# A Minibinder Against a Bacteroidota Peptidase Domain Protein

The starting design is a 72-residue minibinder that lays its β-strands against a helix of its target, a peptidase S24/S26A/S26B/S26C domain-containing protein from Bacteroidota. Every structure and every effect on binding described here comes from computer prediction, not from experiment.

Target sequence: MNIEDREQIWELNKKVLQSGATVKIQLSGTSMFPYLKKNDIGYYQFIAPELLQKGDIVAFEQHENFITHRLIKISNSNLFLTRGDACIDFDKTIGASAIIGKLIKIERNGKLISLITPYRNFLHKLFATHRIFIRLYAKFI

Starting design: MRLRYTLRYPDGREETVELPVTRAERDESRVVYVDEEFNLTVELPLTENASGKWQASGDRVTVVDVELLPDD

Computed backbone of the complex, before any changes:
Amino acid sequence: MNIEDREQIWELNKKVLQSGATVKIQLSGTSMFPYLKKNDIGYYQFIAPELLQKGDIVAFEQHENFITHRLIKISNSNLFLTRGDACIDFDKTIGASAIIGKLIKIERNGKLISLITPYRNFLHKLFATHRIFIRLYAKFI
Amino acid sequence: MRLRYTLRYPDGREETVELPVTRAERDESRVVYVDEEFNLTVELPLTENASGKWQASGDRVTVVDVELLPDD
Repeated sequence: MNIEDREQIWELNKKVLQSGATVKIQLSGTSMFPYLKKNDIGYYQFIAPELLQKGDIVAFEQHENFITHRLIKISNSNLFLTRGDACIDFDKTIGASAIIGKLIKIERNGKLISLITPYRNFLHKLFATHRIFIRLYAKFI
Repeated sequence: MRLRYTLRYPDGREETVELPVTRAERDESRVVYVDEEFNLTVELPLTENASGKWQASGDRVTVVDVELLPDD
């Protein structure tokens, strides 16, 4: 498949997502450890970019791969800065068009776990503020 | 196999497109498809509109008339 065809097919997938679909992506890496684990299945839904908040976990396209990382900062010019919870470096900033959707729940060992509860929302904001909160979380799980 | 569907935009414009997928299933209330090229599984819930057509209405676009087609 050539690059132009792949990009066209991806744009069609994004239209389906914008109509209310849920996307399942199996996590293959450890960049969101310990909050998310390898082989978790992430469930994502499209969210209007103006509704994204610091701390949200998103899937986005980069280098022809899908990456699940945490939103650390949203600039006034609609640029999104992300970083994996286990990563030292921030990602390259991305535009809204690269974002597939917000992670709303995970499947782990056959069990579904919602990530959009008030407790989880508070936790996500803490994790985006400073990585020490991720380390504290790891001590109590 | 391919999904054929119509995109309906807020400005009234419509566009019929085909999406190649690895496999797909449909029942009366949803379409599920797998795209192994992108490593995606997508579930799209459908509701019947006033014209008797099955659609998925989002804030940005509506998907109408989803058909599952075999490869040529």

The target helix runs from Arg6 to Ser19, and the binder covers it with residues including Tyr5, Leu7, Leu19, Tyr33 and Leu44. Near its beginning, binder Phe38 and Leu40 meet target Trp10 and Phe66, while binder Glu37 forms a salt bridge with target Arg6. At its far end, a binder loop carrying Arg60 and Val61 reaches target Gln18, Ser19 and Phe46. Alongside, binder Thr41 and Glu43 pair through their backbones with target Lys24 and Thr22.

Each step mutates the current lead, initially this design, and is compared with it.

## The end of the helix and the adjoining strand

Step 1 introduces V17A and V61Y, and the design ranks higher. Binder Ala17, in the second strand, only grazes target Leu12, where valine made fuller contact. In the loop, Tyr61 exchanges valine's contact with target Ser19 for one with Lys15 and keeps Gln18. An aromatic ring suits the methylene groups of these long side chains, which may explain the gain, although the mutations are not tested separately. Both enter the current lead.

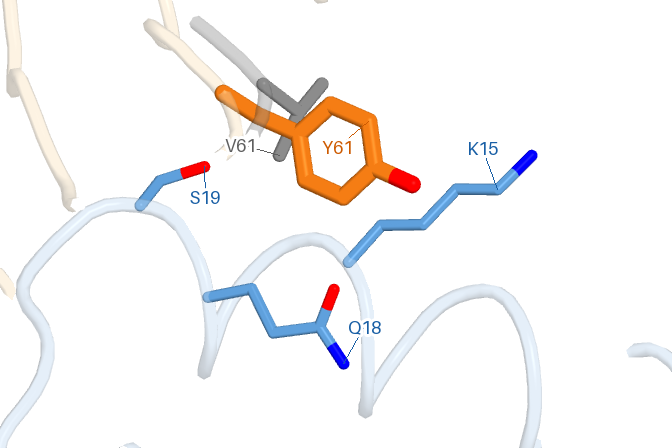
V61Y beside target Lys15, Gln18 and Ser19, with the old side chain in gray, the new one in orange and target residues in blue. Throughout, dashed lines are the polar contacts of just the one model drawn; the text goes by what most predictions agree on, which may be fewer bonds.

Step 2 combines D35Y, R60L and Y61R, and scores below the current lead. Binder Tyr35 keeps a hydrogen bond to target Asn13 and adds contact with Ile9, while Leu60 moves from target Phe46 to Gln18. Arg61 hydrogen-bonds to target Gln18 and Ser19 but leaves Lys15, which also loses its bond to binder Tyr9. The new polar contacts seem insufficient compensation.

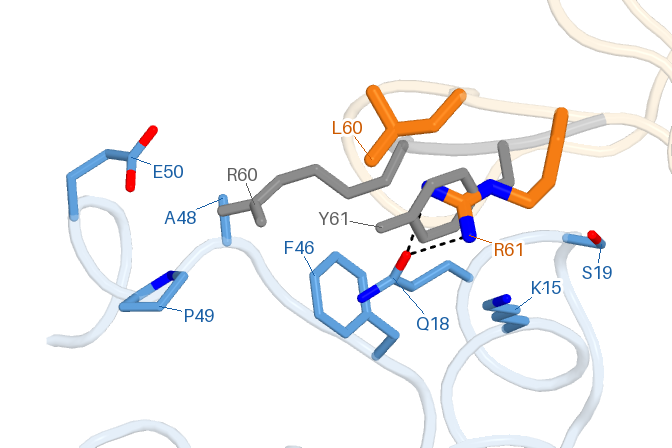
Y61R and R60L near target Lys15, Gln18, Ser19 and Phe46.

With E43F and R60M, step 3 ranks lower. Binder Phe43 preserves the backbone pairing and lies against target Thr22 and Lys24. Met60, however, gives up target Phe46 and only brushes Gln18, and binder Leu40 slips from target Trp10. These losses may outweigh the added surface.

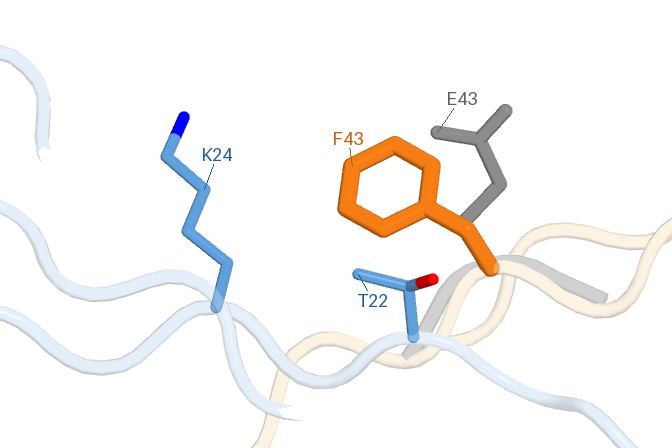
E43F next to target Thr22 and Lys24.

## Along the helix face

Step 4 makes Y5R and E37R, and the result scores below the lead. Binder Tyr5 had hydrogen-bonded to the backbone of target Leu12 and covered Val16; arginine hardly engages this greasy patch. Arg37 touches target Met1 and Ile9 and makes a backbone hydrogen bond with Arg6, but replaces a salt bridge with neighboring positive charges. Either change could be costly.

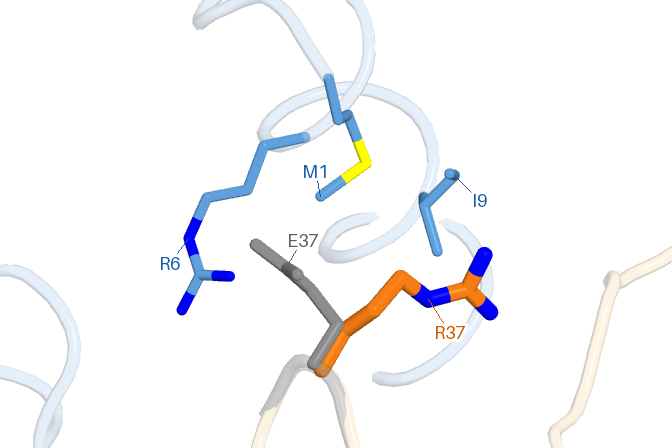
E37R among target Met1, Arg6 and Ile9.

Y9W and L19Y, in step 5, rank far lower. Binder Trp9 rests against target Lys15 without tyrosine's hydrogen bond. Tyr19 gains contact with target Ile9 and a bond to Asn13, but its neighbors suffer: binder Asp35 loses Asn13, Phe38 loses Ile9 and Tyr33 loses Val16. The larger rings may crowd an already fitted surface.

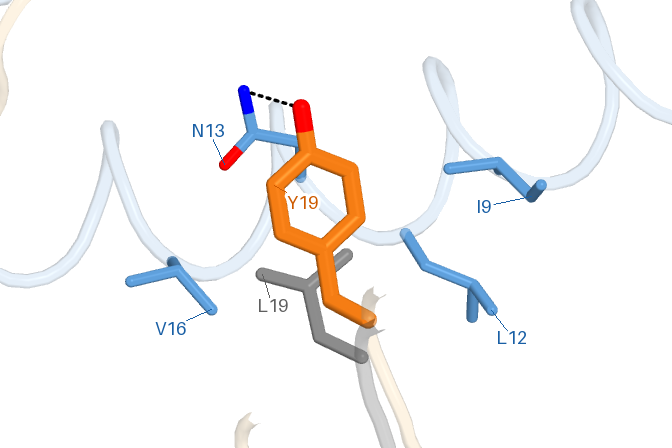
L19Y facing target Ile9, Leu12, Asn13 and Val16.

## The aromatic patch and the flanking contacts

Step 6 brings together F38H, L40A and E43D, and ranks lower. Binder His38 stays with target Trp10 and Phe66 and reaches Asn65, but releases Arg6 and Ile9. The short Ala40 retains only target Phe66, while Asp43 keeps the backbone pairing. Thinner hydrophobic cover over the target's aromatic rings is a likely cause.

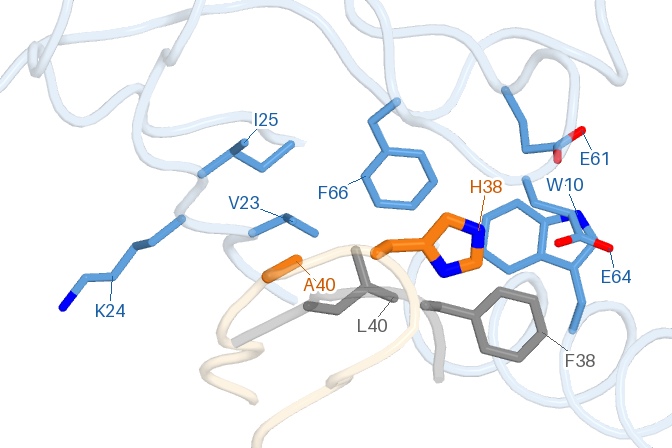
F38H and L40A near target Trp10, Ile25 and Phe66.

In step 7, R60Y and Y61V score below the lead. Binder Tyr60 meets target Phe46 just as arginine did. Val61 falls back to target Ser19, abandoning Lys15 and Gln18, and binder Tyr9 loses its bond to Lys15. Together with step 1, this suggests that the ring at position 61 is useful.

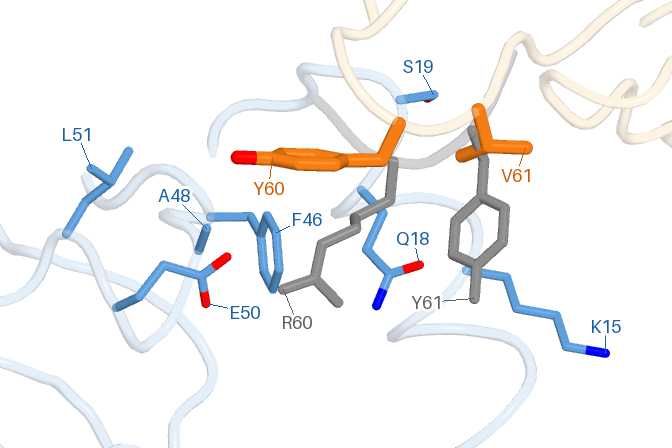
R60Y and Y61V around target Lys15, Gln18, Ser19 and Phe46.

Step 8 repeats R60Y and Y61V with F38R added, and also ranks lower than the lead. Binder Arg38 touches target Trp10 and Phe66 but not Ile9 or the like-charged Arg6. Tyr60 spreads over target Gln18, Phe46 and Ala48, and Val61 meets Lys15. The whole binder shifts, which makes any single contact hard to blame.

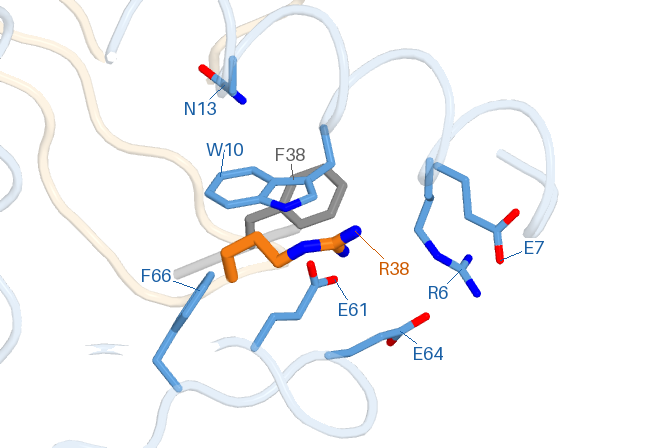
F38R beside target Arg6, Trp10 and Phe66.

The mutations of step 9, E18A, E43F and L44I, score far below the lead. Binder position 18 is marginal to the interface with either residue, and Phe43 again lies on target Thr22 and Lys24. Ile44 contacts target Val16 in place of Ser19 and Ala21, and binder Tyr9 and Leu40 lose target Lys15 and Trp10, respectively. Branching close to the backbone may fit poorly where the target's helix turns into its strand.

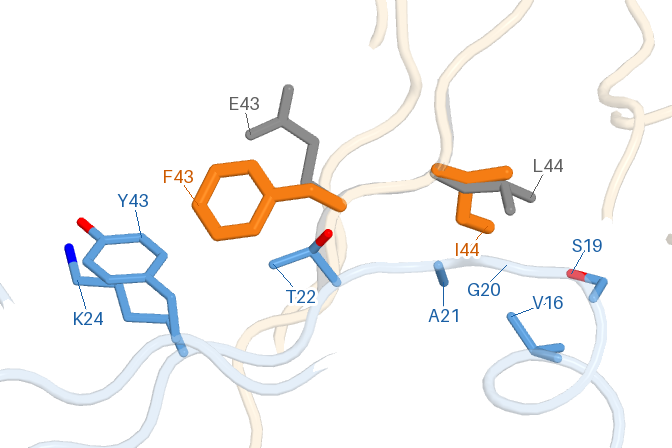
E43F and L44I against target Val16, Ser19, Ala21, Thr22 and Lys24.

## The binder's loops and their supporting strands

Step 10 pairs F38L with D59P and ranks higher. Binder Leu38 contacts only target Arg6 in this model, although later models of the same residue also show Ile9, Trp10 and Phe66. Pro59 settles against target Phe46, which aspartate had only skimmed. New backbone hydrogen bonds join binder Gly58 to target Ser19 and binder Tyr61 to target Gln18. Proline may hold the loop in a suitable shape, but the credit belongs to the pair, and both are carried forward.

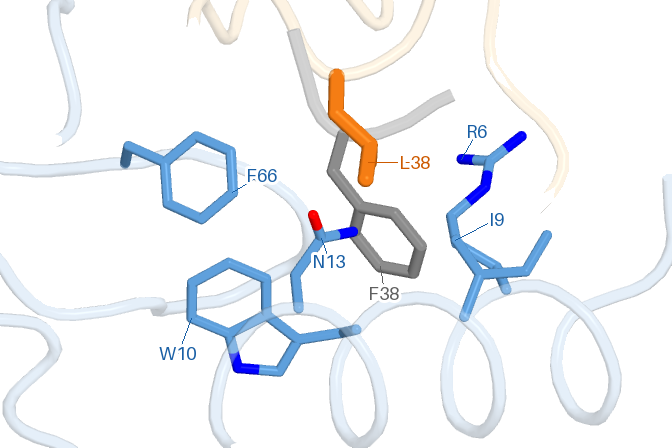
F38L among target Arg6, Ile9, Trp10 and Phe66.

Y33F, E37A and A56K make up step 11, which scores far below the new lead. Without its hydroxyl, binder Phe33 cannot hydrogen-bond to target Asn13, and it draws away from Val16. Ala37 touches target Met1 and Ile9 but forfeits the Arg6 salt bridge, while Lys56 reaches target Gly20. Binder Tyr61 also loses its backbone bond to target Gln18. The loss of these polar links probably contributes.

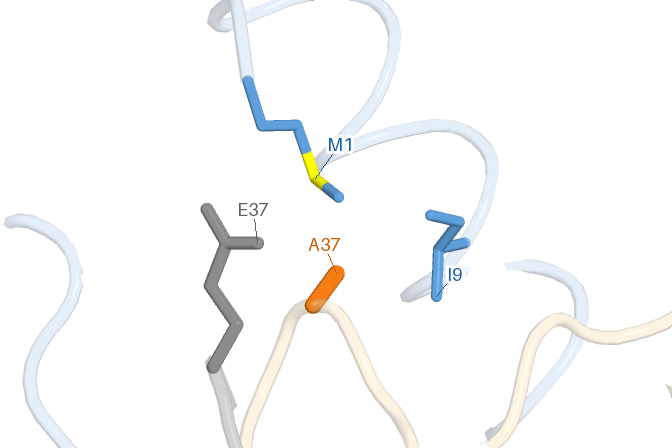
E37A near target Met1 and Ile9, with the old binder superimposed on the new pose.

Step 12, with L19V and Y61H, ranks far lower. The shorter binder Val19 keeps target Leu12 but not Asn13. His61 remains against target Lys15 and Gln18 and hydrogen-bonds to Ser19 and the Lys15 backbone, yet the loop's backbone bonds from step 10 disappear. As in step 2, new hydrogen bonds at position 61 do not guarantee a better design.

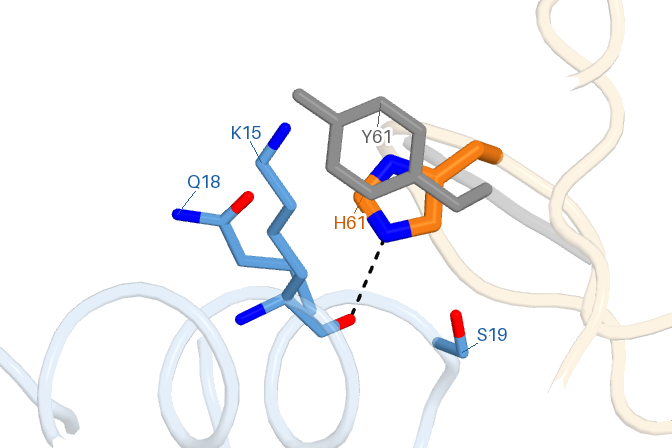
Y61H beside target Lys15, Gln18 and Ser19.

After A56S and P59L in step 13, the design scores below the lead. Binder Ser56 has no lasting contact, though alanine had little to lose. Leu59 leaves target Phe46 and merely skims Gln18. Since leucine is also hydrophobic, proline's compact, constrained ring may be what matters here.

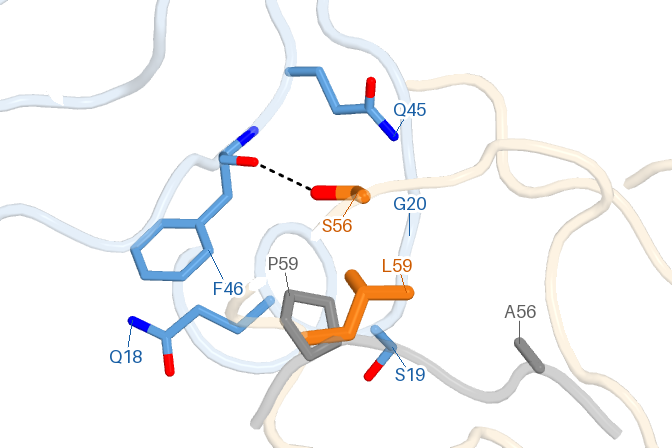
P59L and A56S near target Gln18, Ser19 and Phe46.

## The sheet and the turn after the helix

Step 14 introduces Y5L, E36R and L68I, and ranks higher. Binder Leu5 trades tyrosine's hydrogen bond and Val16 contact for direct packing against target Leu12. Nearby, binder Ala17 meets target Leu12, Leu19 reaches Ile9, and Asp35 regains its bond to Asn13. Positions 36 and 68 make no stable target contact before or after, so contacts cannot explain their share. A compact hydrophobic residue at position 5 may let the sheet sit closer, as the arginine of step 4 would not. All three mutations join the lead.

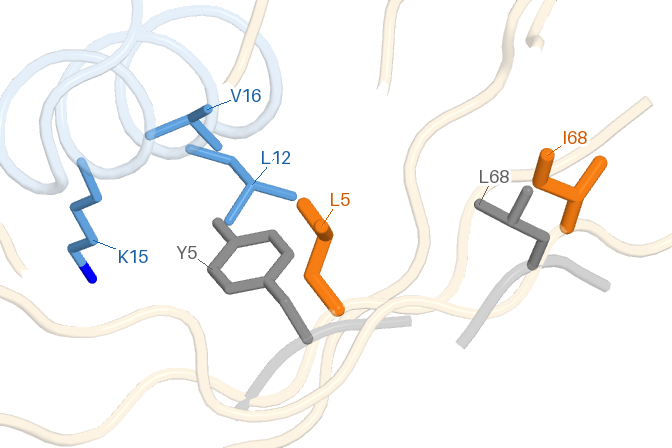
Y5L and L68I, shown with target Leu12, Lys15 and Val16.

In step 15, L44F and G58D score far below the current lead. Binder Phe44 keeps target Val16 and Ala21 but loses Ser19. Asp58 lacks glycine's backbone bond to Ser19, and the loop comes away: binder Pro59 and Arg60 leave target Phe46, and Tyr61 loses its bond to Gln18. The loop may need a backbone conformation that glycine adopts most easily.

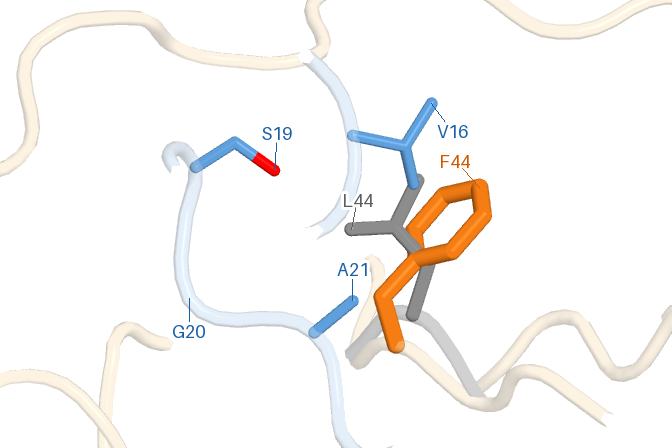
L44F against target Val16, Ser19, Gly20 and Ala21.

Step 16 applies L38D and L44M, and ranks far lower. Binder Asp38 forms a salt bridge with target Arg6 and still touches Phe66, but uncovers Ile9 and Trp10. Met44, like phenylalanine, loses target Ser19. The ion pair probably cannot repay the cost of placing a charge in a hydrophobic patch.

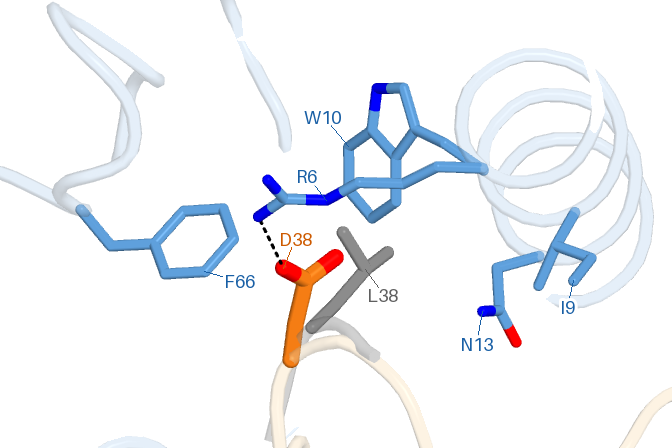
L38D among target Arg6, Ile9, Trp10 and Phe66.

Y33F, A56L and G58P, in step 17, score below the lead. Binder Phe33 again loses the hydrogen bond to target Asn13. Leu56 finds a new surface on target Gln45, Ile47, Lys102 and Ile104, but Pro58 no longer bonds to target Ser19 and Pro59 leaves Phe46. The new contacts appear to come at the expense of established ones.

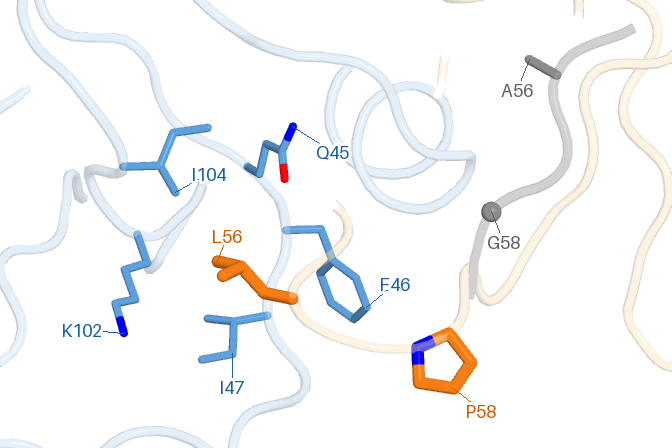
A56L and G58P near target Gln45, Phe46, Ile47, Lys102 and Ile104, with the old binder superimposed on the new pose.

## What this target asks of a binder

The best design overall is that of step 14, carrying Y5L, V17A, E36R, F38L, D59P, V61Y and L68I. It ranks far higher than the start, and its interface is predicted with confidence.

Final design: MRLRLTLRYPDGREETAELPVTRAERDESRVVYVDRELNLTVELPLTENASGKWQASGPRYTVVDVEILPDD

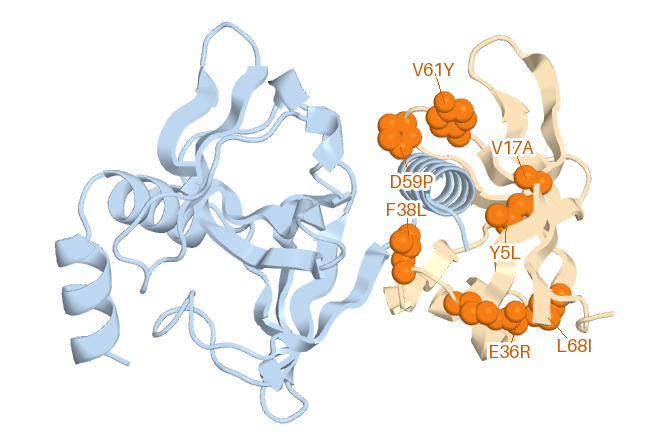
The final complex, with the target in pale blue, the binder in pale orange and side chains that differ from the start as orange spheres.

Because mutations were made in groups, individual preferences remain inferences. The predictions favor moderately sized hydrophobic cover along the helix: binder Leu5 and Leu19 on target Leu12, Leu38 and Leu40 around Ile9, Trp10, Ile25 and Phe66, and Leu44 against Val16, Ser19 and Ala21. Every design that replaces Leu19 or Leu44 ranks far lower.

They also favor keeping specific polar links: binder Tyr33 and Asp35 to target Asn13, Tyr9 to Lys15, Glu37 near Arg6, and the backbone pairing of positions 41 and 43 with the target strand. At the helix end, the preferred binder loop is Gly58, Pro59, Arg60 and Tyr61, which meets target Phe46, bonds to Gln18 and Ser19, and lays a ring against Lys15.

The changes to avoid, on these predictions, are polar or charged residues at binder position 38, removal of the Tyr33 hydroxyl, replacement of Gly58 or Pro59, and extra contacts gained by displacing those already in place.